# A minibinder at a strand edge of a HotDog ACOT-type protein

How does a small protein hold on to the edge of a β-strand and a helix at once? A strand edge offers backbone hydrogen bonds, which demand precise geometry, while the surface beside it mixes greasy side chains with charged ones. That was the problem posed by our target, a bacterial HotDog ACOT-type domain-containing protein. Every effect on binding that I describe, like every structure, was predicted by computation rather than measured.

Here was the target: MPEPLSPKPPRLSEVHTTELVLPNDTNPLGNMLGGRVLYLIDIAGSMAAIRHAERVCVTASIERVDFLRPVRVGQALILHARPTWAGRTSVAVDVDVFSEDLATGSRSHTCSASLTFVALGPDGRPAPVPPVVPETDDERRRYEAAERRAQERRAAKGEA

And here was the starting minibinder, 81 residues long: MERFTLPVEEFYYELIIETFDGDPQSYYQNIHFHEGPPPDPDKYDADSVLAAAAGDSDQLRSRVEFFVYLSRRLADVLARI

Predicted complex (target, then binder):
Amino acid sequence: MPEPLSPKPPRLSEVHTTELVLPNDTNPLGNMLGGRVLYLIDIAGSMAAIRHAERVCVTASIERVDFLRPVRVGQALILHARPTWAGRTSVAVDVDVFSEDLATGSRSHTCSASLTFVALGPDGRPAPVPPVVPETDDERRRYEAAERRAQERRAAKGEA
Amino acid sequence: MERFTLPVEEFYYELIIETFDGDPQSYYQNIHFHEGPPPDPDKYDADSVLAAAAGDSDQLRSRVEFFVYLSRRLADVLARI
């Protein structure tokens, strides 16, 4: 008989990454391409999801990625990813993204993204993940928001 | 609004892109994973989706390229399990 999965707090699965924005990441005007930012978001988010699920994960959704400010070649892009909520086989992850001017230390919030990942078992089918247990007020707010988004997705699919 | 789909075995990804009002560099974007065949099973593959975006702005094209990357990553993961 399989044992229930023990809940995990977000802090056990946090991911922090820093990336230098290189010319290949930008258009000819030196503005970072949004698809490249999304690539980095997906990587950071998937690592947080894999840490939480302890399984291979695939991206099931990326919601409402607002690019608030341009990111320039030569700046640093700083990403902070953490799990927020878990369904039976899915992990919700929030990623917050900042740009930094390395010469001055000035930082700007560039965007935030909410992602959902599905954990896969060895047979390629969805597999169970631990619940998320929030420990802080911010974690509880993110948990509740992610749970609401998950309920809205189920309603939109029209399941009976 | 622009909508793209890419099938991967018995699944598909859907990309929906809208411009964000008041900021010509921002795009609202959703990517969703679905079971079953896409609702329009026409000639959508990675090459066709990339070709459709080739004449568009750098920002739209880069988001479509990321979308193609996700579909290929899913296929690669499924092949290794």

In the starting model, the binder's strand 3 ran along the target strand carrying A60, I62 and R64. Its helix 2 lay across target L33, G34, G35, L38 and Y39 and continued toward V58. Each candidate was made from the best design so far, which I'll call the incumbent, and compared with it. Replacements always refer to the binder.

## Strand 3 and helix 2

Let's begin in strand 3 with Q29V, which scored far below the starting design. The glutamine had only brushed target L38 and the stretch from I62 to V65. With valine, the binder could not be placed on the target with confidence. Valine generally suits a strand, and those faint contacts did not explain so large a drop. The starting design remained the incumbent.

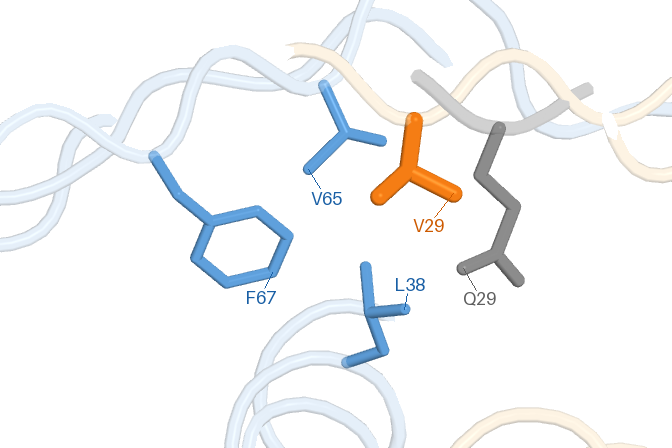
Binder replacement Q29V, with the old side chain in gray, the new one in orange, and target L38, V65 and F67 in blue. Only one of the repeated predictions is pictured each time, with dashes for its possible hydrogen bonds; a bond that most other predictions lack is treated as absent in the text.

Over in helix 2, R63V made the modelled interaction stronger. The arginine had rested against target G34 and F67, whereas the valine settled against target L38. None of these neighbours could balance a positive charge, so a compact hydrocarbon plausibly suited the spot better than a long, charged side chain. This candidate became the incumbent, and V63 was carried forward.

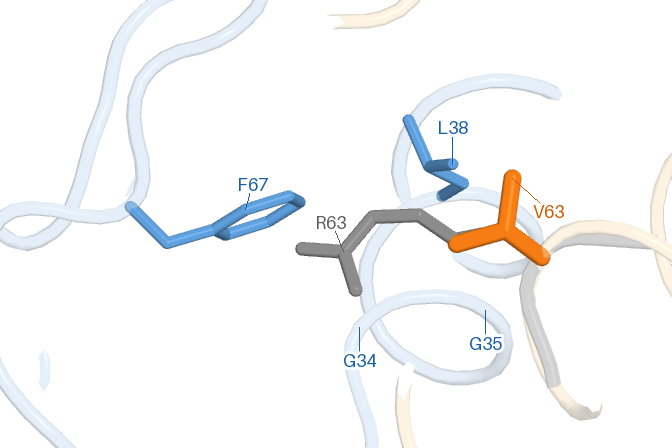
Binder replacement R63V, with target G34, G35, L38 and F67.

Next door, S62W scored far below the incumbent. The serine had sat against target L33 and made a hydrogen bond to the backbone of target G35. Tryptophan touched both residues but lacked that bond. Binder Q59 also lost its contact with target L33 and its hydrogen bond to the G34 backbone, and binder Y27 came away from target F67. I read this as a bulky ring disturbing a close fit.

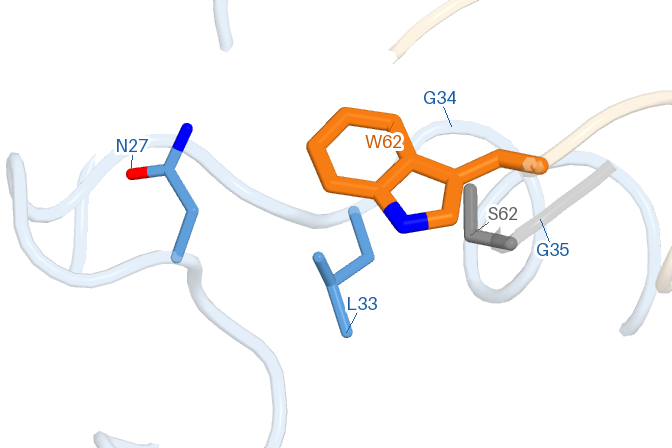
Binder replacement S62W, with target N27, L33, G34 and G35.

## The loop before strand 3 and the middle of helix 2

Q25T, in the loop leading into strand 3, scored about level with the incumbent and was not kept. The glutamine had grazed target F67, L68 and P70, and the threonine made no lasting contact. There was apparently little here to lose.

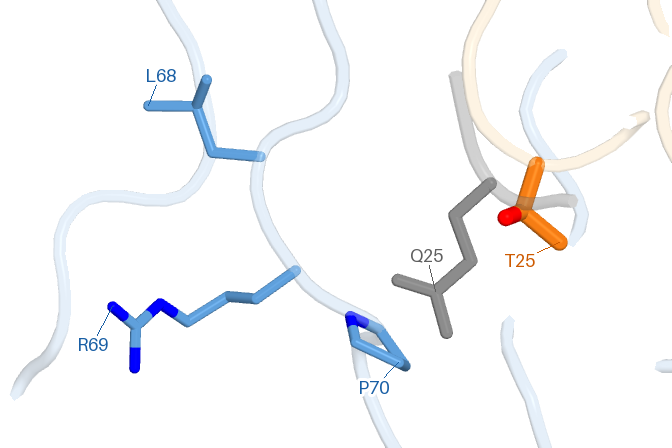
Binder replacement Q25T, with target L68, R69 and P70.

Back on the helix, S62Y made the modelled interaction much weaker. Tyrosine lay against target L33 and G35 without the serine's hydrogen bond, and the binder shifted. Binder F33 picked up target V58 and V118, and binder E35 reached target P126. Meanwhile, binder Y27 and Y28 left target F67 and R64, respectively, and the backbone hydrogen bond between binder I31 and target I62 disappeared. The new contacts seemed poor compensation for loosening the strand.

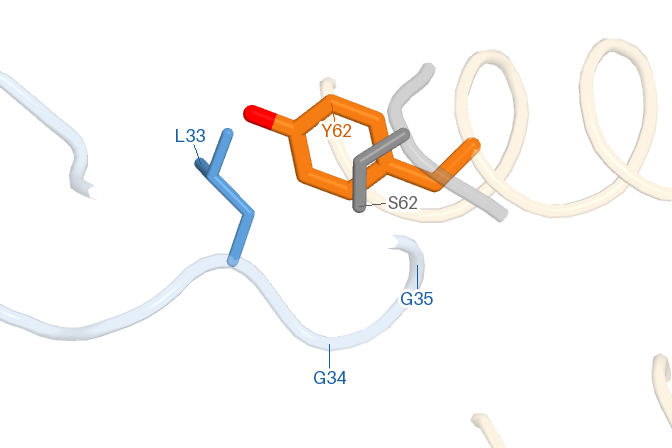
Binder replacement S62Y, with target L33, G34 and G35.

With Q25A in the loop, the modelled interaction was essentially unchanged. Like threonine, alanine gave up the glutamine's glancing contacts with target F67, L68 and P70. Trimming the side chain to a methyl group suggested again that it had contributed little. The incumbent kept Q25.

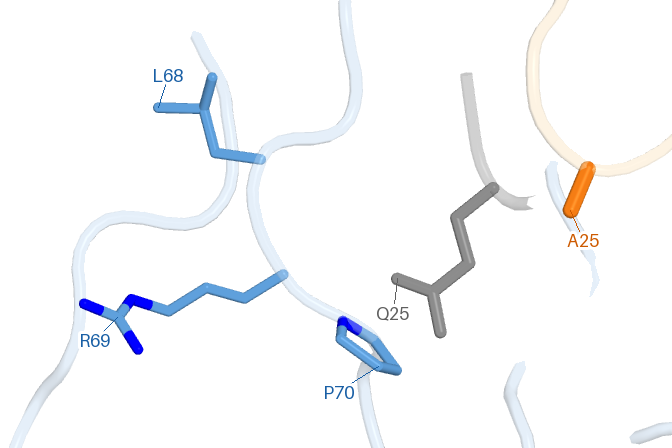
Binder replacement Q25A, with target L68, R69 and P70.

Now consider F66N, in the middle of helix 2, which scored far below the incumbent. The phenylalanine had spanned G35, L38, Y39 and D42 on the target's helix and I62 on its strand. Asparagine retained G35, L38 and Y39 but reached neither D42 nor I62. A small polar amide probably left unfilled the space where the ring had bridged helix and strand.

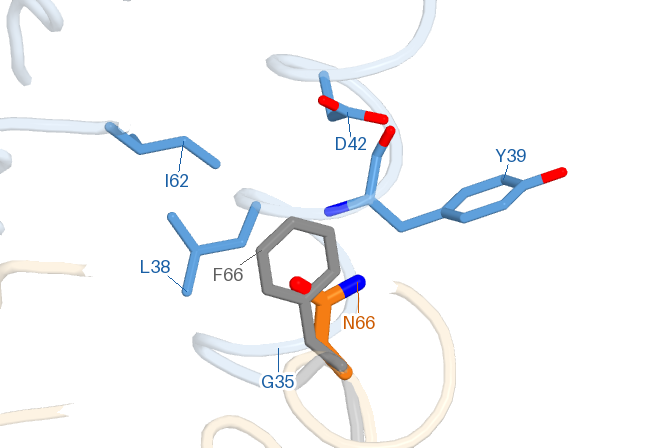
Binder replacement F66N, with target G35, L38, Y39, D42 and I62.

## The paired strands and the helical face

In strand 3, Y28R scored far above the incumbent. The tyrosine had leaned on target R64. Arginine preserved that contact, although it brought like charges close together, and also lay against target D66, forming a salt bridge with it. Elsewhere, binder Q29 gained a backbone hydrogen bond with target R64, binder H32 met target E63, and binder D58 made a hydrogen bond to target N27.

My inference is that the salt bridge and the improved strand pairing outweighed any repulsion between the arginines. This candidate took over as incumbent, carrying both R28 and V63.

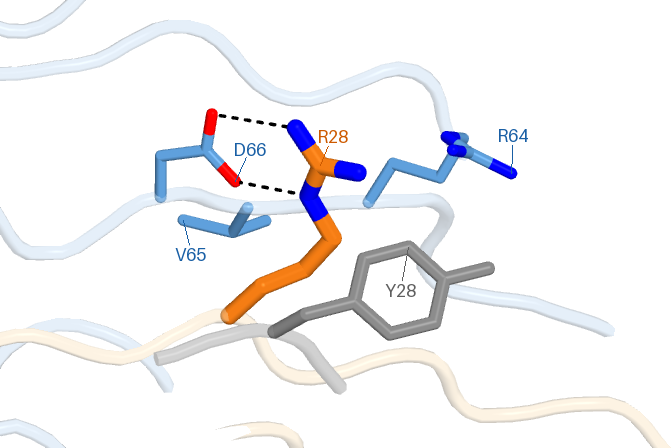
Binder replacement Y28R, with target R64, V65 and D66.

On this background S62Y came up again, and the modelled interaction became far weaker. Where serine had touched target L33 and bonded to the G35 backbone, the tyrosine candidate had no reliable placement to inspect. The result was consistent with the earlier suggestion that this position had no room for a large ring.

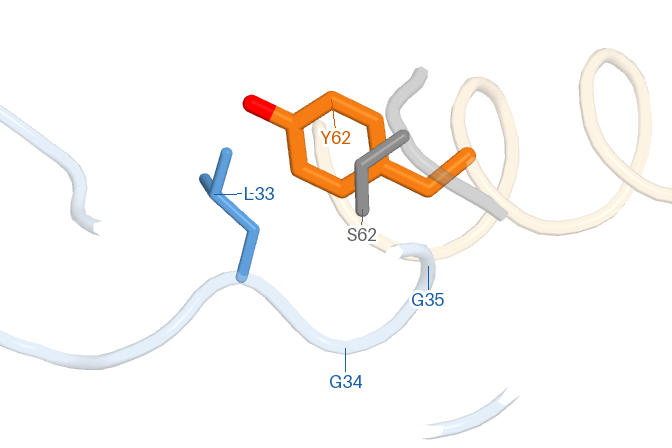
Binder replacement S62Y, shown beside target L33, G34 and G35.

A candidate combining R28K and I31R, both in strand 3, scored far below the incumbent. Binder R28 had supplied the salt bridge to target D66, while binder I31 had met target I62 through both packing and a backbone hydrogen bond. No trustworthy arrangement of the complex emerged. Lysine may have been a poor substitute for arginine, or a charge may have been unwelcome beside target I62, but neither replacement was tried alone.

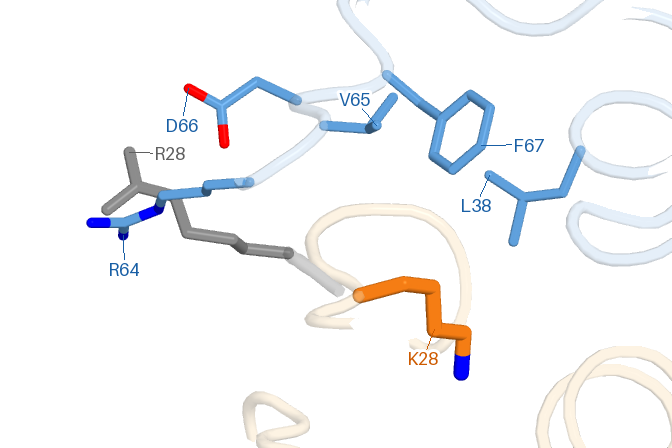
Binder replacement R28K, with target L38, R64, V65, D66 and F67.

Another pair, F20H in strand 2 and F66V in helix 2, left the modelled interaction much weaker. Binder F20 had rested on target D66 and L68, and histidine exchanged that packing for a hydrogen bond to D66. Valine, like asparagine before it, fell short of target D42 and I62. Binder Q29 also lost its backbone bond with target R64, while binder V63 and L70 parted from target L38 and T59, respectively. Losing the ring at position 66 was a likely contributor, though the share belonging to F20H remained unknown.

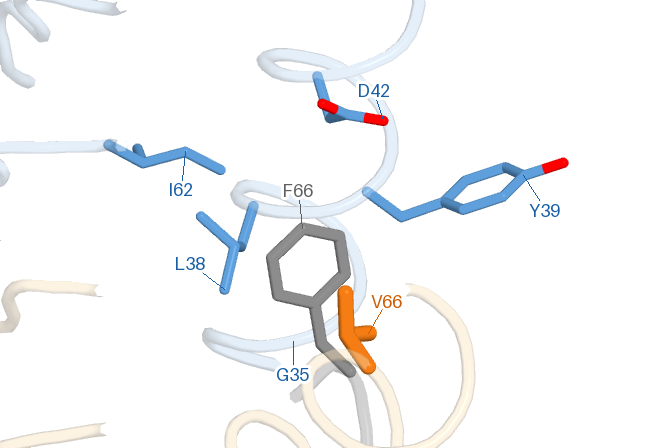
Binder replacement F66V, with target G35, L38, Y39, D42 and I62.

What about F66L on its own? It scored far below the incumbent. Leucine held on to target L38 and Y39 but gave up G35, D42 and I62, and binder L70 again left target T59. Since leucine is thoroughly hydrophobic, greasiness alone seemed insufficient. Asparagine, valine and leucine all missed target D42 and I62, which pointed to the reach and flat shape of phenylalanine.

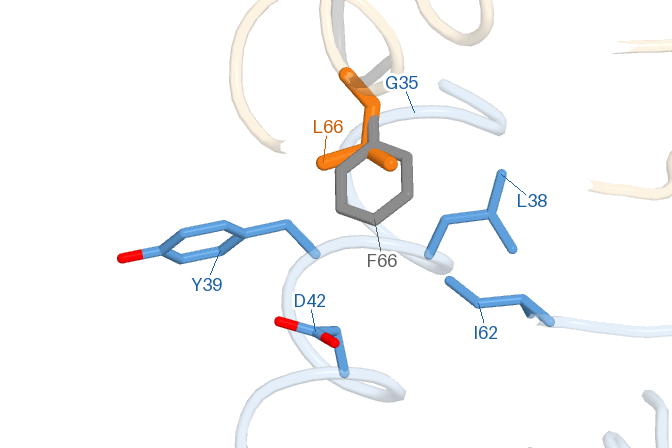
Binder replacement F66L, with target G35, L38, Y39, D42 and I62.

One helical turn away, V63L made the modelled interaction far weaker. In the incumbent, valine nestled against target G34 and L38. Leucine kept both and added target F67, yet binder D58 lost its hydrogen bond to target N27 and its contact with L33. Notice that arginine at this position had also reached target F67 and had also scored below valine. Perhaps longer side chains kept the helix from seating well. V63 stayed.

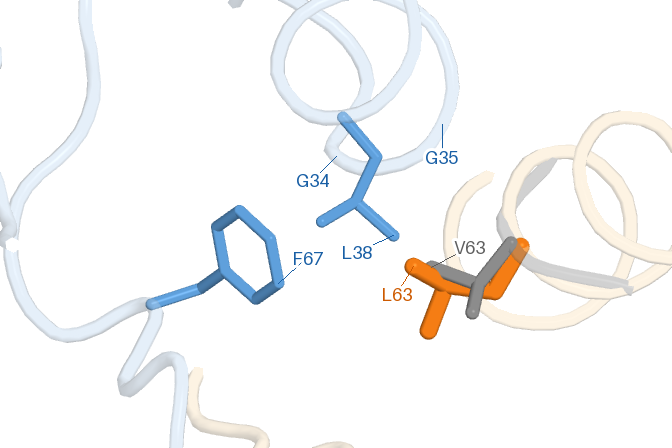
Binder replacement V63L, with target G34, G35, L38 and F67.

## Strand 3 and the C terminus

At the beginning of strand 3, S26L scored about the same as the incumbent. Serine had skimmed target F67 and L68, and leucine made fuller contact with L68. Pairing leucines was chemically reasonable, but at this margin of the interface it brought no clear predicted benefit, and it was not retained.

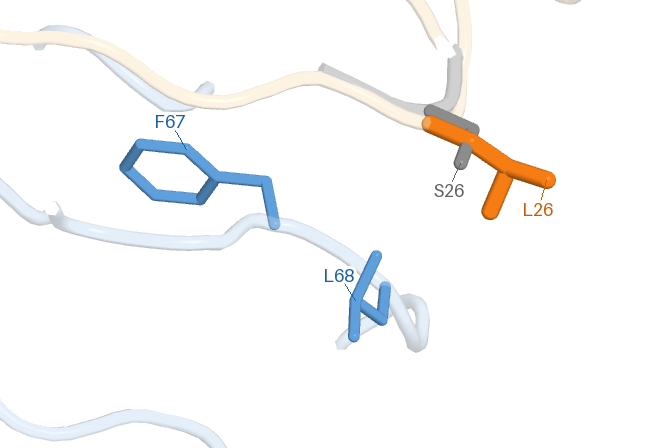
Binder replacement S26L, with target F67 and L68.

Then came Q29V in strand 3 together with I81R at the C terminus, and this candidate scored above the incumbent. By now binder Q29 lay against target L38 and V65, made a hydrogen bond to the I62 backbone, and paired its own backbone with R64 and V65. Valine preserved that pairing, dropped the bond to I62, and packed against target L38 and F67, suitable company for a nonpolar side chain. At the terminus, isoleucine had touched target L120 and G124, while arginine touched only G124.

Remember that Q29V alone had scored far below the starting design. With R28 and V63 present, the strand may have been better placed to accept valine. But I81R arrived at the same time, so neither replacement could claim the gain. Both passed into the new incumbent.

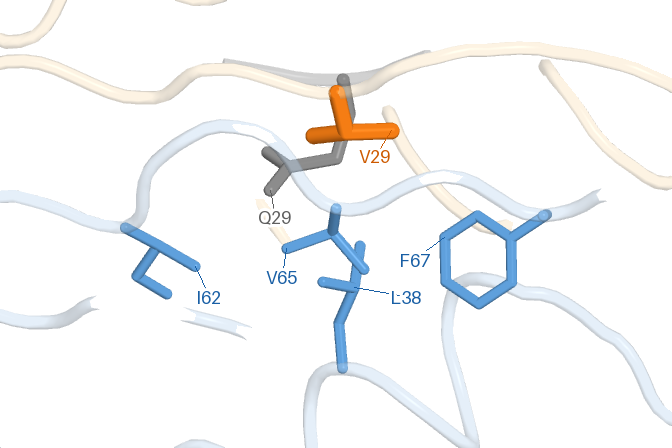
Binder replacement Q29V, with target L38, I62, V65 and F67.

Q25D with S26K, where the loop joined strand 3, left the modelled interaction about where it was. Glutamine had lightly touched target N31 and F67, and aspartate merely grazed F67. Lysine rested against target L68, which serine had only skimmed. This corner appeared to tolerate charges without rewarding them, and the incumbent stood.

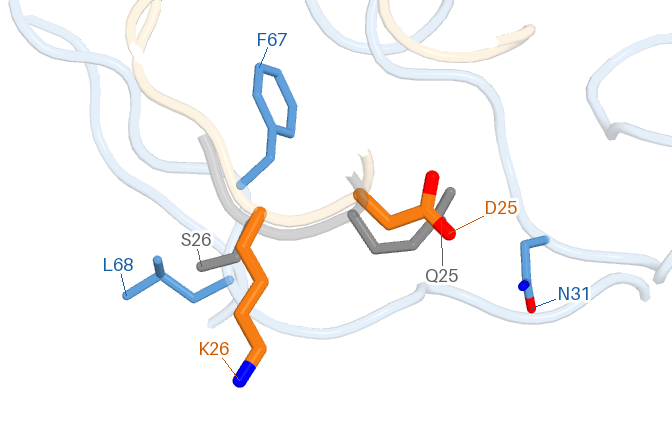
Binder replacements S26K and Q25D, with target N31, F67 and L68.

## The whole interface

The best design overall carried Y28R, Q29V, R63V and I81R. It scored far above the starting design, and its interface was predicted with confidence.

Its sequence was: MERFTLPVEEFYYELIIETFDGDPQSYRVNIHFHEGPPPDPDKYDADSVLAAAAGDSDQLRSVVEFFVYLSRRLADVLARR

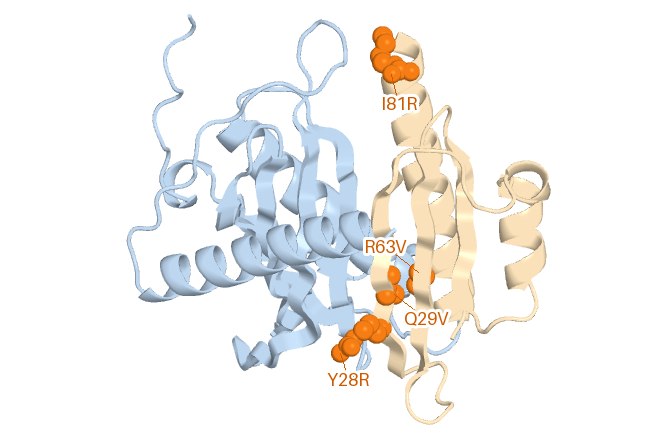
The whole final complex, with the target in pale blue, the binder in pale orange, and side chains that differ from the start as orange spheres.

So what did this target want from a binder? Along its strand edge, the predictions favored backbone pairing, supplied by binder Y27, V29, I31 and F33, whose side chains also packed against nonpolar target residues. They favored arginine over tyrosine at binder position 28, within reach of target D66. Binder V29 and R81 were favored only as a pair, with R28 and V63 already in place.

On helix 2, the predictions favored a small hydrogen-bonding serine at position 62 beside target G35, a compact valine at 63 against target G34 and L38, and a phenylalanine at 66 reaching across to target I62. Hydrogen bonds from binder D58 and Q59, and a salt bridge from binder R73 to target D42, flanked this core, although those positions were never varied.

Binder positions 25 and 26 were largely indifferent to the replacements tried. The choices to avoid, according to the predictions, were large rings at 62, longer side chains at 63, smaller ones at 66, and the combination of R28K with I31R.